Substitutions in a minibinder against staphylococcal VraC

Target, the Staphylococcus protein VraC: MQLYLKDGMEIREVQFTNEEVQNYCELLNIKYDHYVPTLMCAKLWPQFELFQSFSKKPIILKETHIKTQHQLQVDCTYEATLHKVSQKLIKNIIKYTYGLEINKDKKHCMYIKQIFIEVR

Starting design, an 87-residue minibinder: GDEERAEELLEQFKKSFEEVKELRKRLGEYTKEEAKEIIVNRMVNMVMRLIMLDQLKPSDEMKQEVVDALRELNKELNKAKEDVKAQ

A model of the two together, with the target as the first chain:
Amino acid sequence: MQLYLKDGMEIREVQFTNEEVQNYCELLNIKYDHYVPTLMCAKLWPQFELFQSFSKKPIILKETHIKTQHQLQVDCTYEATLHKVSQKLIKNIIKYTYGLEINKDKKHCMYIKQIFIEVR
Amino acid sequence: GDEERAEELLEQFKKSFEEVKELRKRLGEYTKEEAKEIIVNRMVNMVMRLIMLDQLKPSDEMKQEVVDALRELNKELNKAKEDVKAQ
């Protein structure tokens, strides 16, 4: 559920259900342990209107960096904030940096930074 | 169009996947913590490419390639984790 969208920032409530994570683990033949696999967290980005609009540009994903303090639990609701960190023009290349912060009950859980480029 | 963009994303994924395999050969150049971070970041980057591909509503054949690619990505991640553990 979207809670906020203004000026390059979007806040959403996000959740991975037990069923979603079980299906993901079964499909990939990995052990289900009631936590959300780190790779699965990439599925959060398309839920954001800010990213949906941005991804229509002719962009190339160059780098992804992730820092995890607390692994997400299934069936728990988290607050996810997607934020445009910067946009820089370097000669004929536009460099975009986006950050996704995931929190619960004022506790920081995860931060994902992604760097995109667009060649003009 | 959308099909051309989807093919481009799939090609980028395949190239990146081969780069991860080459990276595994050089994991000894890093500390265990550095190697783990590099591998996880590269794998998340590759998953993002597959997700962006899926948003383009690819053919059923490409959808199956995405599933197969995710399985191979997970296998490679487990191999890399074992490589780091063995350091």
């Amino acid at each position: 559920m979207q809670l906020y969208l203004k000026d390059g920032m979007e806040i959403r409530e996000v959740q991975f259900t037990n069923e979603e994570v079980q299906n993901y683990c079964e499909l990939l033949n990995i052990k289900y342990d009631h936590y959300v696999p780190t790779l699965m967290c990439a599925k959060l980005w398309p839920q954001f209107e800010l990213f949906q609009s941005f991804s229509k540009k002719p962009i190339i994903l160059k780098e992804t960096h992730i820092k995890t303090q607390h692994q997400l639990q299934v069936d728990c609701t988290y607050e996810a904030t997607l934020h445009k960190v910067s946009q820089k023009l370097i000669k004929n290349i536009i460099k975009y940096t986006y950050g996704l912060e995931i929190n619960k009950d004022k506790k920081h859980c995860m931060y994902i930074k992604q760097i995109f480029i667009e060649v003009r | 169009g959308d099909e051309e963009r989807a093919e481009e994303l799939l090609e980028q994924f395949k190239k990146s996947f081969e780069e991860v395999k080459e990276l595994r050969k050089r994991l000894g150049e890093y500390t265990k913590e550095e190697a783990k971070e590099i591998i996880v970041n590269r794998m998340v980057n590759m998953v993002m490419r597959l997700i962006m591909l899926d948003q383009l509503k690819p053919s059923d054949e490409m959808k199956q390639e995405v599933v197969d690619a995710l399985r191979e990505l997970n296998k490679e991640l487990n191999k890399a984790k074992e490589d780091v553990k063995a350091q």

The binder began with its second helix across a largely hydrophobic site, formed by VraC's helical residues L39, A42, K43, W45, P46 and F51 and strand residues including L61, T64 and Q114. Its third helix reached VraC L28 and L39. All structures and changes in binding described here were predicted by computation, not observed in experiments. Each trial was compared with the incumbent, the best design up to that point, and all substitutions were in the binder.

Trial 1 made L70->I + N74->Q in helix 3, where L70 grazed VraC L28 and N74 hydrogen-bonded to its backbone. The variant was predicted to bind more weakly and was dropped. It could not be placed reliably on the target, so its contacts offered no explanation.

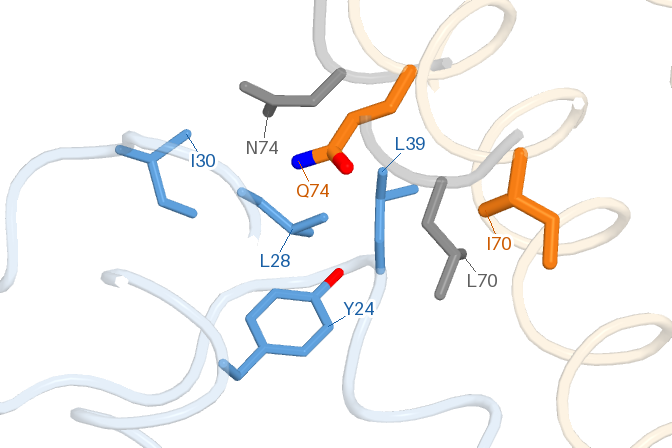
L70->I + N74->Q laid onto the earlier pose near VraC Y24, L28, I30 and L39, with old side chains gray, new ones orange and target residues blue. Each close-up shows one of several predicted models, with close polar atoms joined by dashes; a bond that most other predictions lack is treated as absent in the text.

Trial 2 combined N45->S + V67->L. In helix 2, N45 lay against VraC L61 and hydrogen-bonded to T64; V67, in helix 3, had no steady contact. Predicted binding was tighter, and this became the incumbent. The pose shifted, with S45 only brushing target L61 and L67 reaching target L27. The longer leucine may have added hydrophobic contact while the smaller serine let helix 2 resettle, but neither was tested alone.

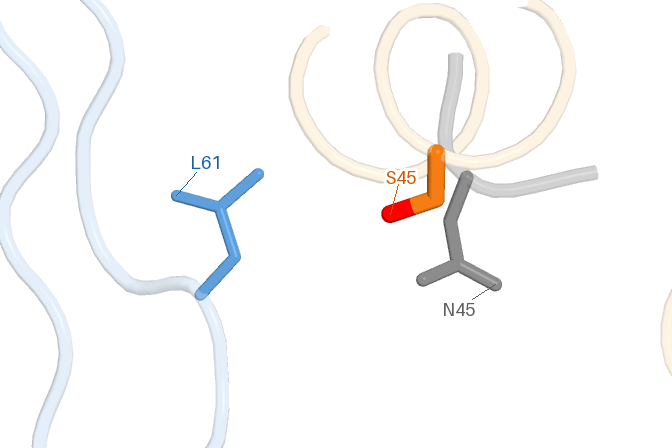
N45->S beside VraC L61, with the earlier binder laid onto the variant's pose.

Trial 3 introduced E18->K + M62->I + E65->K at positions in helices 1 and 3 without lasting target contact. Predicted binding was essentially unchanged, probably because the new residues also stayed clear of VraC.

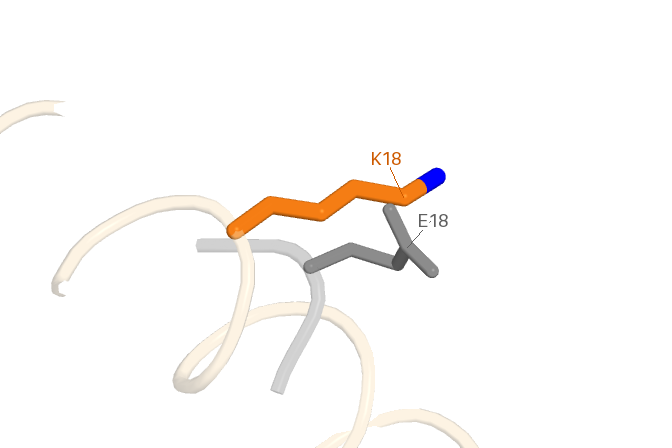
E18->K, with no target residue near enough to draw.

Trial 4 made I51->G in helix 2, where isoleucine rested on VraC P46 and Q47. The variant was predicted to bind far more tightly and took over as incumbent. Glycine only skimmed target K43 and P46, but binder M48 gained target Q114 and F116, and binder M52 gained target P46. The branched side chain had probably propped the helix away from the surface, keeping its neighbours from settling in.

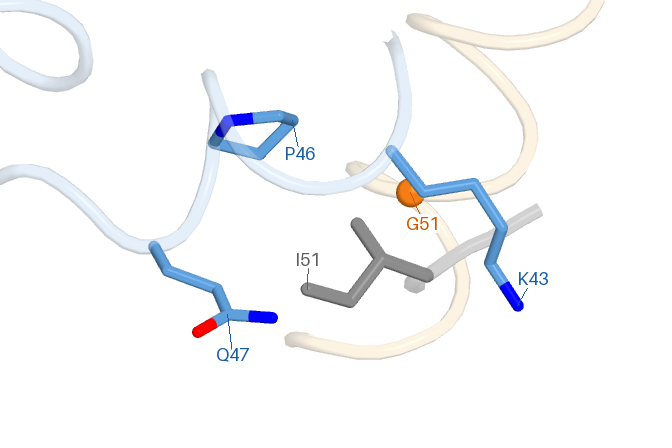
I51->G beside VraC K43, P46 and Q47.

Trial 5 tested M43->E at a helix 2 position touching VraC L39. Modelled binding stayed about level. Glutamate kept the contact, perhaps through the nonpolar stem of its side chain.

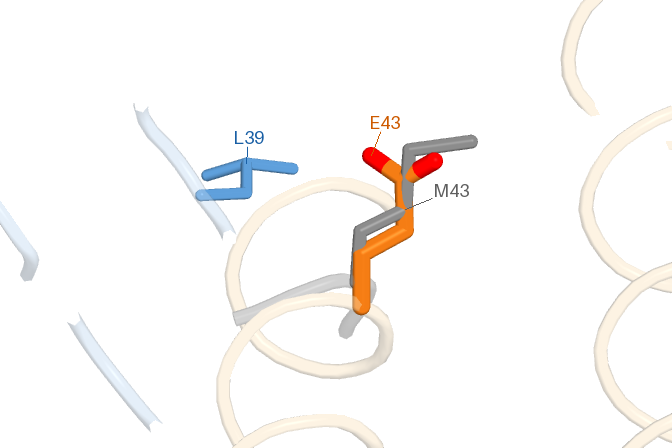
M43->E next to VraC L39.

Trial 6 paired V44->S + M48->I in helix 2. V44 lay on VraC L61 and T64, while M48 reached among VraC A42, W45, F51, Q114 and F116. The variant was predicted to bind about as tightly as the incumbent. S44 hydrogen-bonded to target Q114, I48 met target A42, P46 and F51, and binder V47 gained target L39. These contacts may have offset the lost packing.

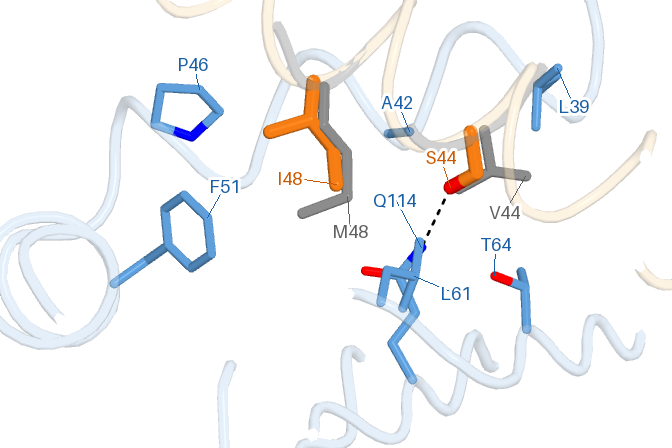
V44->S + M48->I among VraC A42, P46, F51, L61, T64 and Q114.

Trial 7 made N78->V in helix 3, where asparagine had no stable partner on the target. Predicted binding hardly moved. Valine found no partner either, which likely left its hydrophobic surface unused.

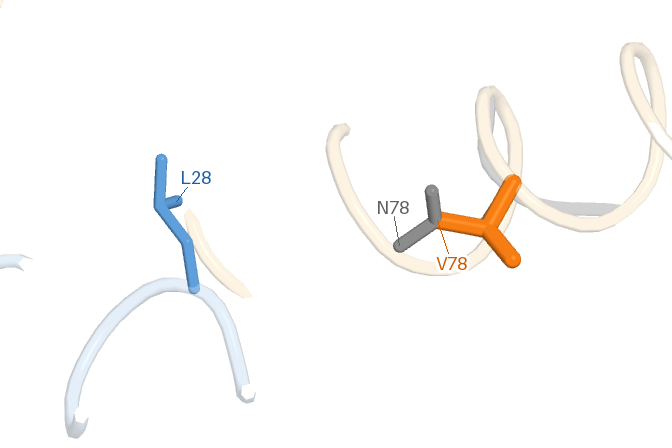
N78->V with VraC L28 nearby.

In trial 8, D54->E lengthened a helix 2 residue that formed a salt bridge with VraC K43. Computed binding was much the same. The bridge persisted, suggesting that the flexible lysine could accommodate either acid.

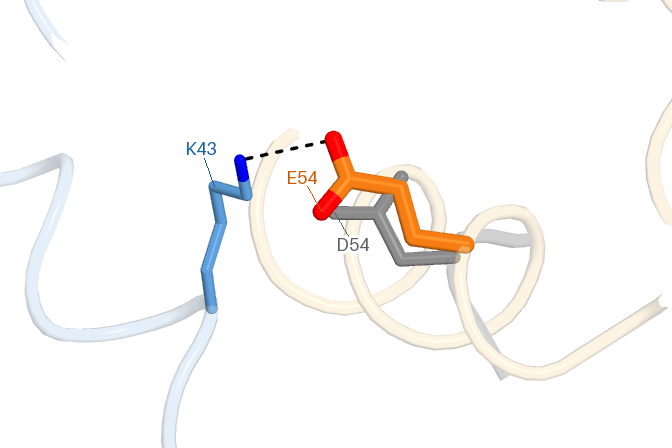
D54->E opposite VraC K43.

Trial 9 placed L50->F in helix 2, where leucine contacted VraC Y24, L27 and K43. No clear change in binding was predicted. The ring met the same residues, apparently adding little, while binder M48 lost touch with target F116.

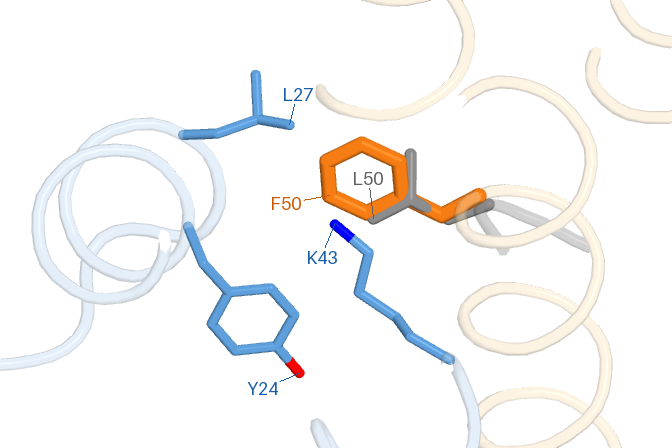
L50->F beside VraC Y24, L27 and K43.

Trial 10 applied L67->R to a helix 3 leucine resting on VraC L27. Predicted binding held steady. Arginine kept that contact, plausibly through its long carbon chain. Binder R71 gained a salt bridge with target E26, and binder M48 parted from target F116.

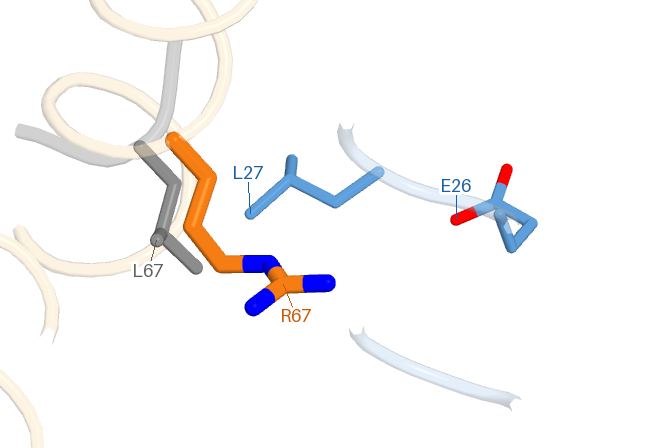
L67->R near VraC E26 and L27.

Trial 11 made R71->P one turn along, where arginine also leaned on VraC L27. The variant was expected to bind about equally well. Proline still touched target L27, although binder L67 no longer did and binder M48 lost target F116. Proline usually strains a helix, and the contacts did not explain why it was tolerated.

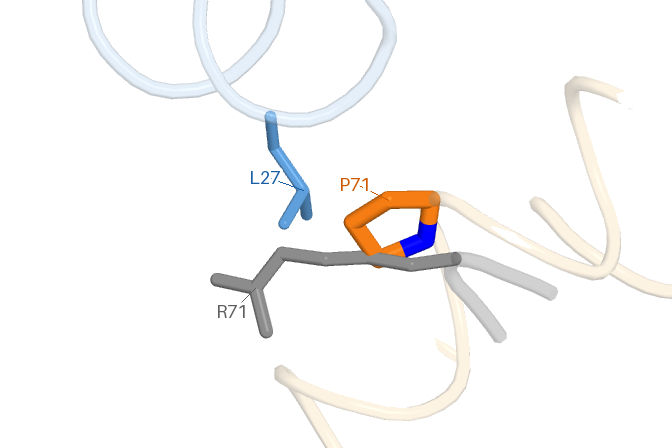
R71->P next to VraC L27.

Trial 12 changed both of those neighbours of VraC L27 with L67->K + R71->K. Predicted binding was comparable to the incumbent's. Both lysines retained the contact, suggesting that a side chain's aliphatic portion was enough here.

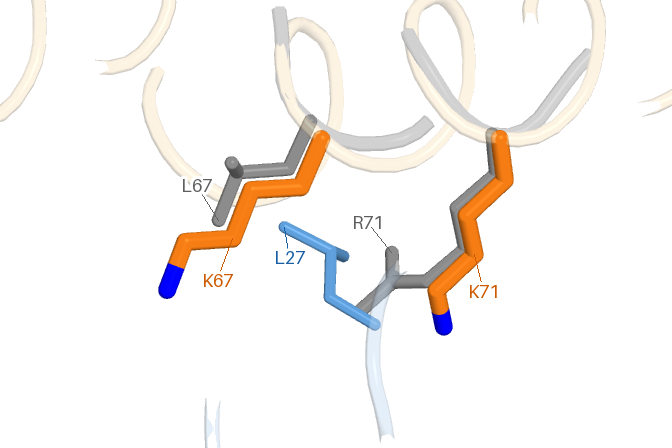
L67->K + R71->K around VraC L27.

Trial 13 combined N41->H + V47->M + N74->Q. In helix 2, N41 touched VraC E63 and hydrogen-bonded to the backbone of K62 and T64 and to the T64 side chain, while V47 sat among VraC Y24, M40, A42 and K43. N74, in helix 3, bonded to the backbone of target L28. The variant was predicted to bind far more weakly. H41 bonded instead to the backbone of target L61, M47 lay against target Y24, L28 and L39, and Q74 touched target L28 without the hydrogen bond. Binder V44 also lost target L61, and binder M48 lost target Q114 and F116. The larger residues may have unseated helix 2, though no single one could be blamed.

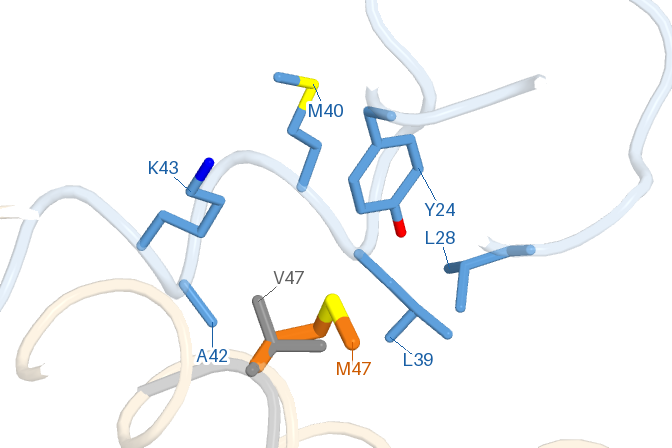
V47->M among VraC Y24, L28, L39, M40, A42 and K43.

Trial 14 tested V47->P alone, at the valine facing VraC Y24, M40, A42 and K43. Modelled binding was little altered. Proline contacted target Y24, L39 and A42, and binder L70 gained target L28. Being compact and nonpolar, proline may have filled a space similar to valine's.

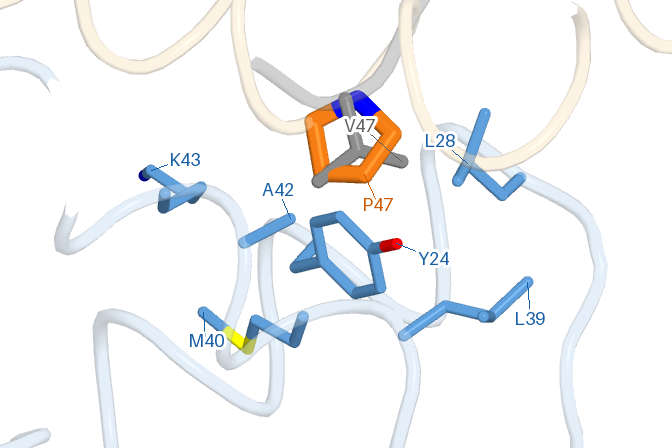
V47->P among VraC Y24, L28, L39, M40, A42 and K43.

Trial 15 made V47->Y + M48->Q + G51->Y along helix 2. V47 occupied the same patch, M48 contacted VraC A42, W45, F51, Q114 and F116, and G51 lightly brushed VraC K43 and P46. Much weaker binding was predicted. Y47 met target L28, L39 and M40, and Y51 pressed on target K43, P46 and Q47. Q48 hydrogen-bonded to target Q114 but left the aromatic residues, while binder L50 and M52 lost target L27 and P46, respectively. Renewed bulk at binder position 51 probably contributed, in line with trial 4, but the effects were not separated.

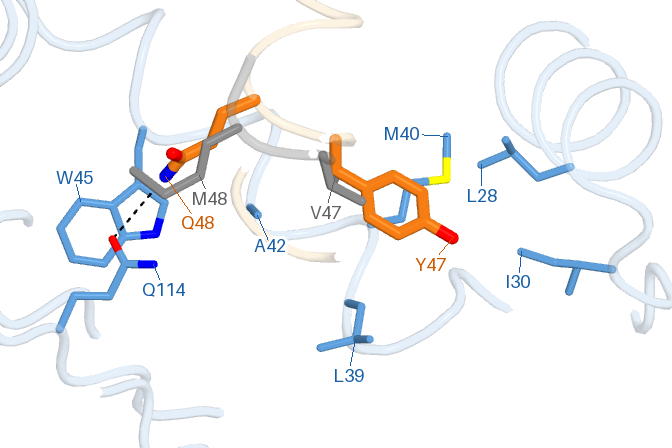
V47->Y + M48->Q near VraC L28, L39, M40, A42, W45 and Q114.

Trial 16 tested R71->K by itself, at the helix 3 arginine touching VraC L27. The variant was predicted to bind about as before. Lysine, similarly long and positive, preserved the contact. The trial 4 design remained the incumbent.

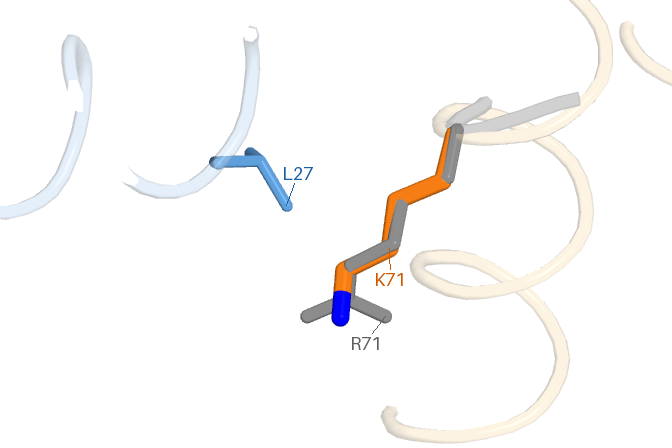
R71->K beside VraC L27.

Trial 17 brought together V40->L + M52->E + L70->V. In helix 2, V40 had no persistent contact and M52 lay on VraC P46 and F51; in helix 3, L70 touched VraC L27. The variant was predicted to bind more tightly and became the incumbent. L40 reached target L39, E52 kept target P46 but not F51, and V70 stayed on target L27. Binder L50 lost target Y24 and K43. The added leucine contact was a plausible source of the gain, although no variant isolated it.

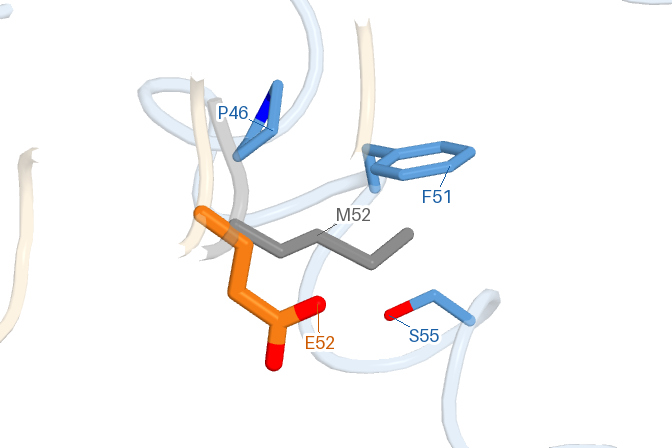
M52->E near VraC P46, F51 and S55.

The best design overall came from trial 17 and carried V40->L + N45->S + I51->G + M52->E + V67->L + L70->V. It was predicted to bind far more tightly than the start, with a confidently modelled interface.

Final design: GDEERAEELLEQFKKSFEEVKELRKRLGEYTKEEAKEIILNRMVSMVMRLGELDQLKPSDEMKQEVLDAVRELNKELNKAKEDVKAQ

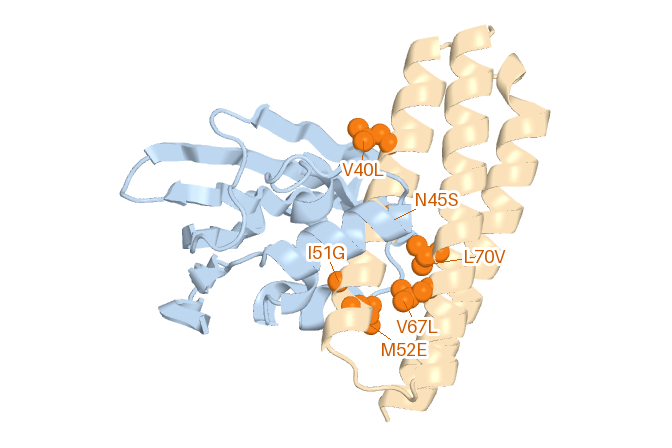
The whole final complex, with VraC pale blue, the binder pale orange and side chains that differ from the start as orange spheres.

The predictions favored an interface carried by binder helix 2, most clearly with glycine at position 51, opposite VraC P46. Around it they favored a compact nonpolar residue at 47 and a hydrophobic one at 48, facing the target's aromatic residues. The best design also had L40 on target L39, V44 on target L61 and T64, a small serine at 45, and N41 hydrogen-bonded to the target strand. Either acid at binder position 54 paired with target K43. On binder helix 3, positions 67, 70 and 71 covered target L27 with aliphatic surface, 67 and 71 accepting varied side chains, while N74 bonded to the backbone of target L28.

The predictions argued against bulk at binder position 51. Large residues at 47, glutamine at 48 or 74, histidine at 41 and isoleucine at 70 appeared only in variants predicted to bind more weakly, but always alongside other substitutions, so the case for avoiding each was less certain.